A lone cysteine sits in a strand of tRNA (guanine-N(1)-)-methyltransferase from the Patescibacteria group, at the end of a run of leucines and isoleucines. That strand and the helices around it form the site for a 67-residue minibinder. All structures and binding outcomes here are computational estimates, and none has been measured.

The target sequence: MVLKIEPIYKALKSIKKKKKSRVILFSAGGKTLTQKDLQRLKKYDQLILICGRYEGVDNRVAEHLVDEEISIGSYVLTGGEIPVMVLVDGITRLLPGVLGNLESPKDESFSKETPMGQAELEYPQYTKPEKFKSWKVPEVLLSGNHGKIKEWREKQKKAIRN

The starting binder: GRRRRRSAERILALLQALAAFHDDRAAASSGYEIDIEVIEDDDDDDDIYILVLRIRRRKRRSRDHDQ

Each trial mutates the template, meaning the best binder so far. The starting design has no reliable placement on the target.

## Trial 1: Position 54

Which binds more strongly, R54Y or the starting design? The variant is predicted to, and becomes the template. The binder now settles into a defined pose, with Tyr54 on its second strand lying against the target's Lys18 and Gln46 and hydrogen bonding to the latter. A neutral ring plausibly suits a neighbouring lysine better than a positive arginine does.

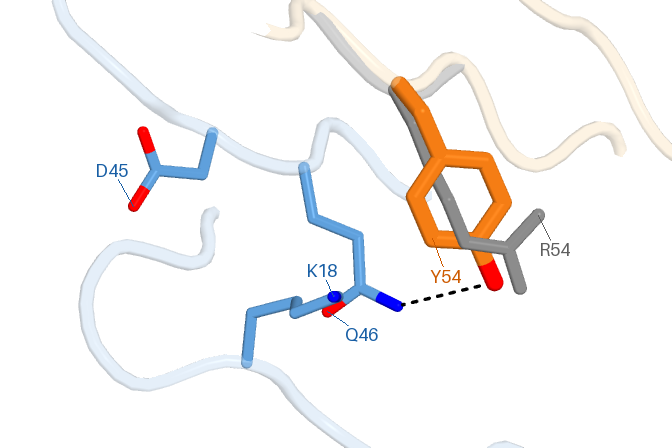
R54Y beside target Lys18, Asp45 and Gln46, with the old side chain gray, the new one orange and the target blue. The close-ups each come from a single predicted structure, whose polar contacts are dashed; the text counts only contacts that most of the models share.

## Trial 2: Three polar substitutions

What's the verdict on I11D/I34T/L53S? Unfavourable: predicted binding weakens and no dependable pose remains, so the template stays. The binder's Ile11 had rested on target Glu81, Ile34 on Leu95, and Leu53 on Leu47 and Val88. Losing three hydrophobic side chains while bringing an acid towards Glu81 could explain this, though the blame cannot be divided.

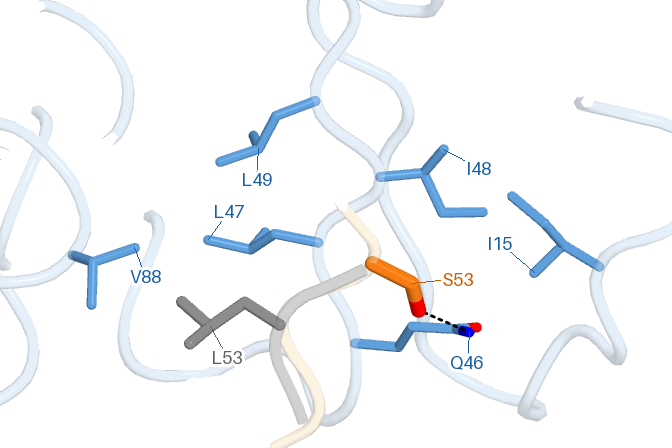
L53S with target Leu47, Leu49 and Val88.

## Trial 3: Helix and second strand

Is H22E/Y49W/L51V an upgrade? Yes, the prediction says so, and all three carry forward. On the binder's helix, Glu22 keeps the histidine's contact with target Thr92 and adds Val88, despite lying near the like-charged Asp89. Trp49 and Val51 preserve backbone hydrogen bonds to the target's Cys51 and Leu49, and Val51 still touches Val84. Valine favors strands, which may help, but the contacts single out no cause.

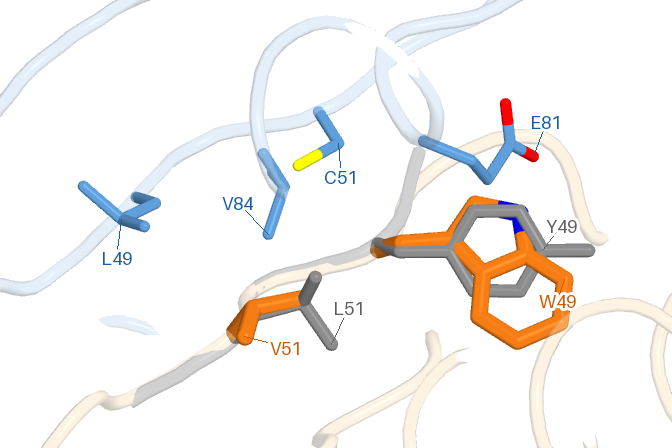
L51V and Y49W with target Leu49, Cys51, Glu81 and Val84.

## Trial 4: Alanine at 54

Does the Y54A variant hold on as well as before? No, it is predicted to hold less well and is dropped. Alanine only grazes target Lys18 and Asp45, giving up the ring's packing and its hydrogen bond to Gln46. The binder's Arg56 also ends up near Lys18, a possible source of repulsion.

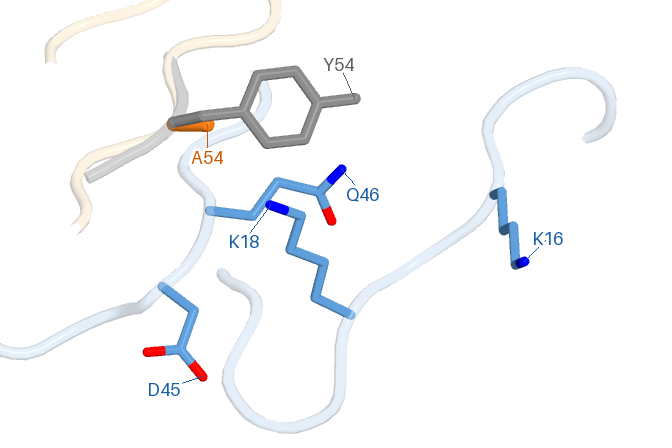
Y54A with target Lys18, Asp45 and Gln46.

## Trial 5: A charge on the helix

What's the effect of L14R? Positive, as modelled, and it joins the template. Arg14 keeps the leucine's packing on target Met85 and adds a salt bridge to Glu81. Arginine's long hydrocarbon stem and charged tip seem well matched to a methionine beside an acid.

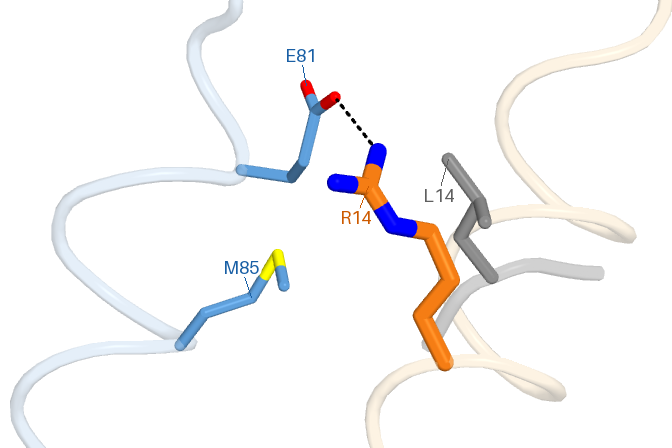
L14R with target Glu81 and Met85.

## Trial 6: Position 54 revisited

With Arg14 in place, which binds more strongly, Y54A or the template? The template is predicted to, and stays. Alanine again barely reaches target Lys18 and Gln46. The binder's helix also loses packing on Met85 and Asp89, suggesting that the effect spreads beyond the mutation.

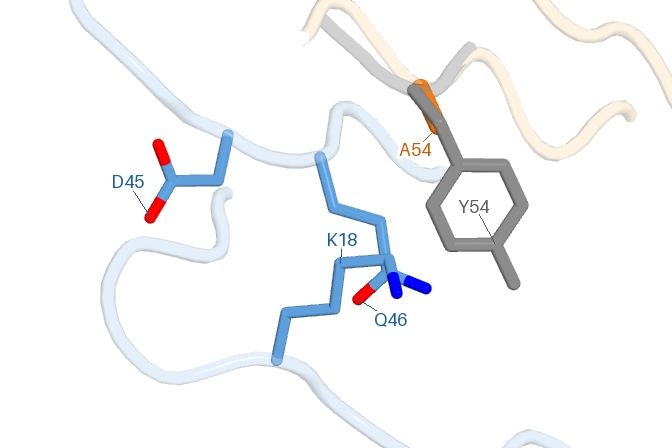
Y54A with target Lys18, Asp45 and Gln46.

## Trial 7: Helix and loop

What's the verdict on I11T/L18F/G31V? Favourable: computed binding improves, and the trio is kept. The binder's Phe18 adds target Val88 to the leucine's contacts with Met85 and Asp89. Val31 gives a loop a foothold on Pro96, where glycine had no steady contact, while Thr11 stays against Glu81. Glu22 gains a hydrogen bond to target Thr92, though binder Leu15 and Ile34 lose some packing. The new hydrophobic contacts may contribute, but none is tested alone.

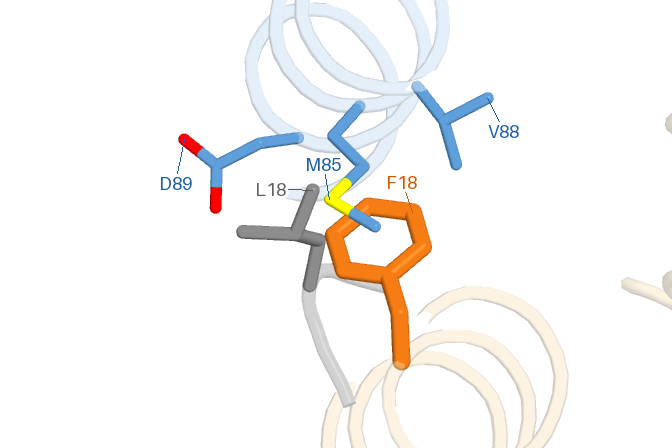
L18F with target Met85, Val88 and Asp89, the old binder laid onto the new pose.

## Trial 8: Both strands

Is Y32W/D41M/I50L an upgrade? No, it is a predicted downgrade and is set aside. The binder's Trp32 keeps target Leu95 and Pro96 and hydrogen bonds to the proline's backbone, while Ser29 loses its own bond there. Met41 packs on target Pro7, Ile8 and Ala11, which aspartate hardly engaged. Leu50 retains Ala11 and Leu12 and adds the target's Ile50. These mostly richer contacts do not explain the loss.

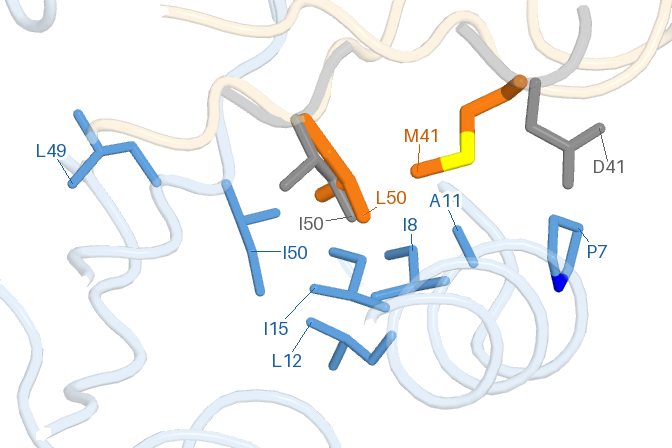
I50L and D41M with target Pro7, Ile8, Ala11, Leu12 and Ile50.

## Trial 9: Two acids and a leucine

Does E22Q/D47V/L53V hold on as well as the template? No, its predicted grip is weaker, so the template stands. Gln22 turns a potential repulsion with target Asp89 into a hydrogen bond, but Val47 forfeits a salt bridge to target Arg53. The binder's Val53 keeps its backbone bond while losing the leucine's packing on Leu47, Val88 and Ile91. That shorter reach is a plausible culprit, though not an isolated one.

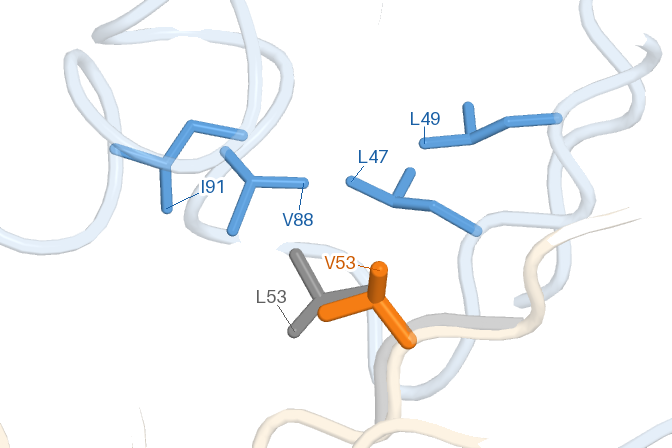
L53V with target Leu47, Val88 and Ile91.

## Trial 10: Three neutral replacements

What's the effect of R4Q/D43S/D45N? Neutral in the prediction, leaving the template unchanged. Binder position 4 has no steady contact either way. Ser43 settles against target Pro7, and Asn45 loses faint contacts with Met1 and Lys4. These charges appear to contribute little here.

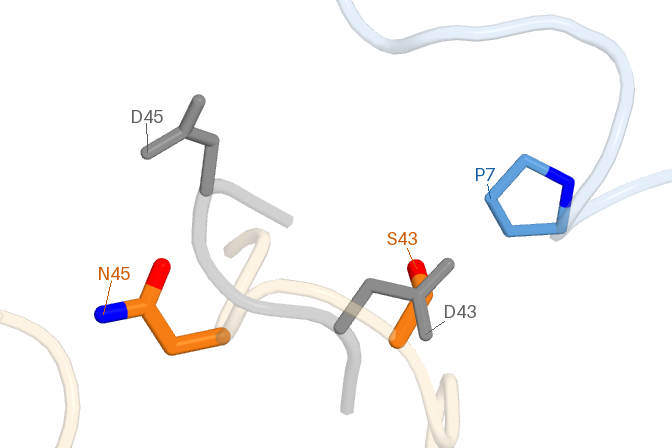
D45N and D43S with target Pro7, the old binder laid onto the new pose.

## Trial 11: Reshaping the packing

Which binds more strongly, L15I/V51Y/Y54L or the template? The template stays, ahead by a large predicted margin. Ile15 trades target Glu81 for Met85, and Leu54 keeps its packing but cannot hydrogen bond to Gln46. Tyr51 reaches target Cys51 and Glu81 as well as Val84, while binder Ile50 and Leu53 lose Ala11 and Ile91 respectively. A bulky ring may crowd the paired strands, although all three mutations remain suspects.

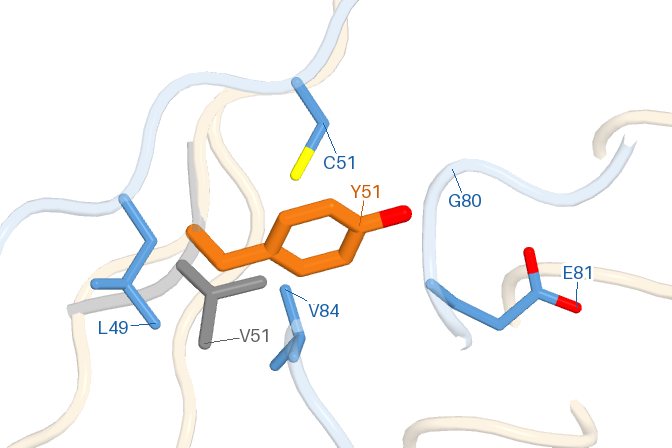
V51Y with target Leu49, Cys51, Glu81 and Val84.

## Trial 12: Amide for acid

What's the verdict on D45N alone? Neutral: predicted binding is about the same, and Asp45 stays. This binder loop residue brushes target Met1 and Lys4 as aspartate, or Lys4 and Pro7 as asparagine, probably too lightly to matter.

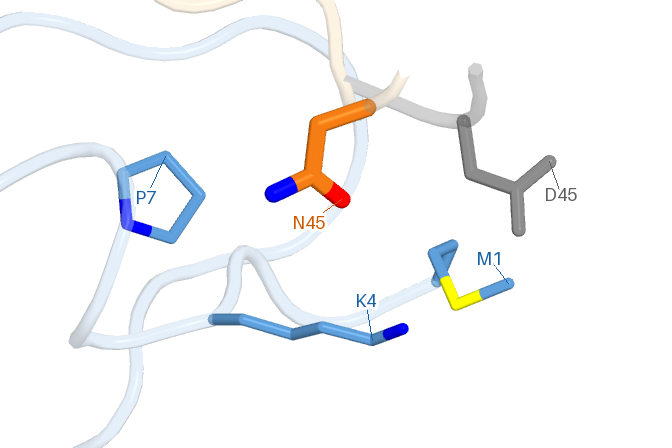
D45N with target Met1, Lys4 and Pro7.

## Trial 13: Alanine in a new setting

Is Y54A an upgrade on the current template? No, it is computed to be a sideways move, and Tyr54 stays. The packing on target Lys18 and Gln46 fades and the hydrogen bond goes, just as before. Perhaps the mutations from trial 7 make the interface less dependent on this residue.

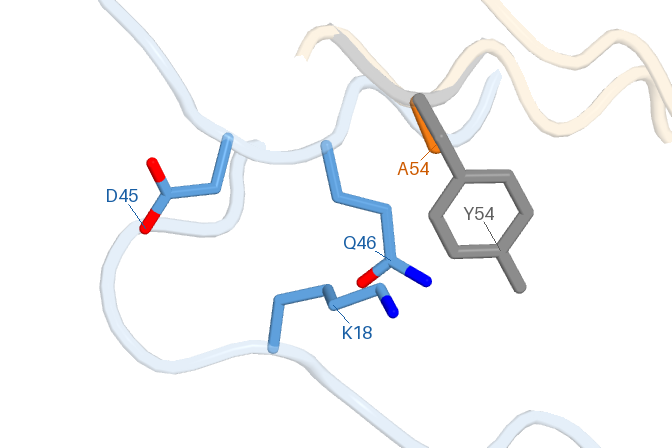
Y54A with target Lys18, Asp45 and Gln46.

## Trial 14: Valines for aspartates

Does D41V/D47V hold on as well as before? Yes, and even better by prediction, making it the new template. The binder's Val41 packs on target Pro7 and Ile8, a nonpolar patch that aspartate scarcely touched. Nearby, binder Asp43 gains contacts with Leu3 and Lys4, and Asp44 forms a salt bridge to Lys4. Val47 has no steady contact, so the old bridge to target Arg53 looks dispensable. Both valines may also stabilize their strands.

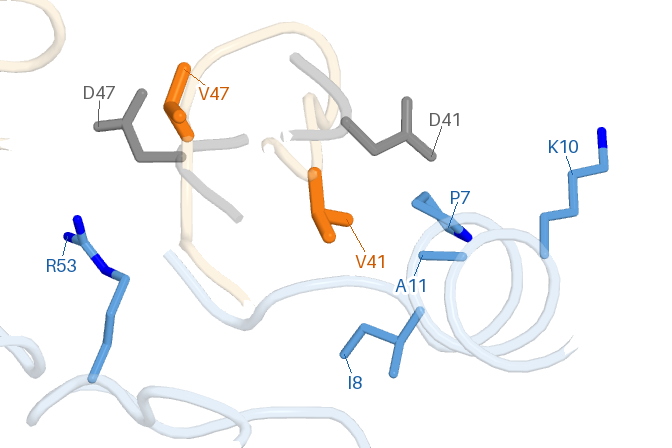
D41V and D47V with target Pro7, Ile8, Ala11 and Arg53.

## Trial 15: A longer acid

What's the effect of D44E? Neutral, as modelled, so the binder keeps Asp44. Either acid forms the salt bridge to target Lys4, suggesting that this loop position tolerates the extra length.

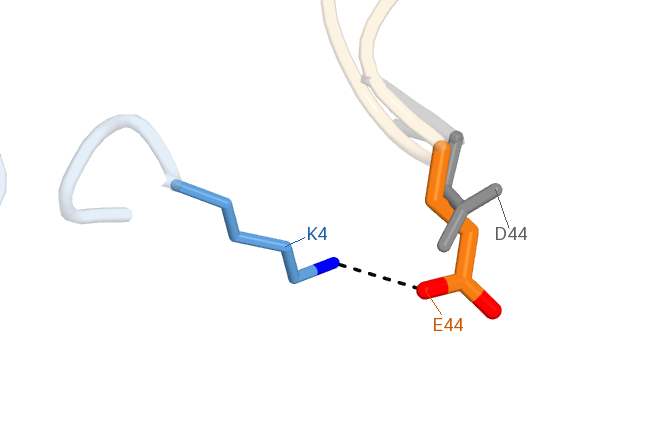
D44E with target Lys4.

## Trial 16: A ring in the loop

Which binds more strongly, S30Y or the template? The template is predicted to be far stronger and is retained. Ser30 only skims target Pro96, and Tyr30 finds no steady partner. The pose shifts, with binder Phe18 losing Met85 and Glu22 losing Val88, although a few contacts form elsewhere. The loop may need a small residue to seat the helix.

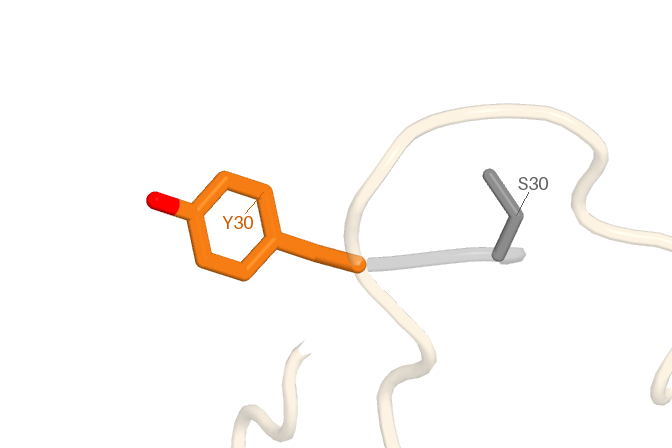
S30Y, with the old binder laid onto the new pose and no target residue close enough to draw.

## What this target wants

The best design comes from trial 14, with a confidently modelled interface and far better predicted binding than the start.

Its sequence: GRRRRRSAERTLARLQAFAAFEDDRAAASSVYEIDIEVIEVDDDDDVIWIVVLYIRRRKRRSRDHDQ

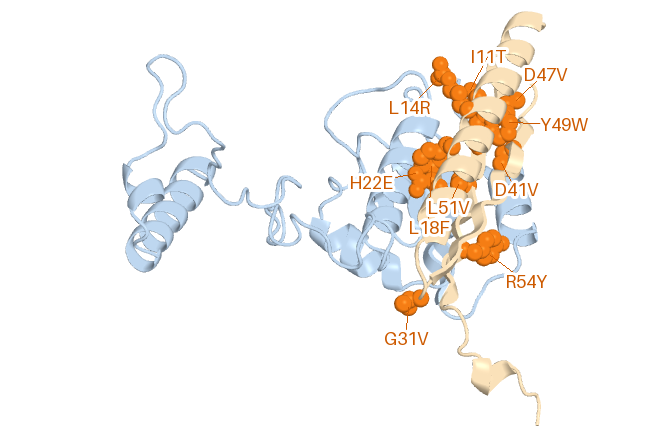
The final complex, with the target pale blue, the binder pale orange and side chains that differ from the start as orange spheres.

The predictions favor a binder strand whose residues 49, 51, 53 and 55 pair through their backbones with target Cys51, Leu49, Leu47 and Asp45. Along it, they favor a compact valine at 51, a leucine at 53 long enough to reach Val88 and Ile91, and tyrosine at 54, whose benefit depends on context.

On the binder's helix, the favored set is Arg14 opposite target Glu81, Leu15 and Phe18 over Met85, Glu22 at Thr92, and Arg25 opposite Asp89. At the edges, binder Val31 and Tyr32 cover Pro96, Val41 meets Pro7 and Ile8, and acids at 43 and 44 pair with Lys4.

The predictions argue against a large ring at binder position 30. More tentatively, since these came in groups, they disfavor bulk at 51, a shorter or polar residue at 53, and an acid at 11 facing Glu81.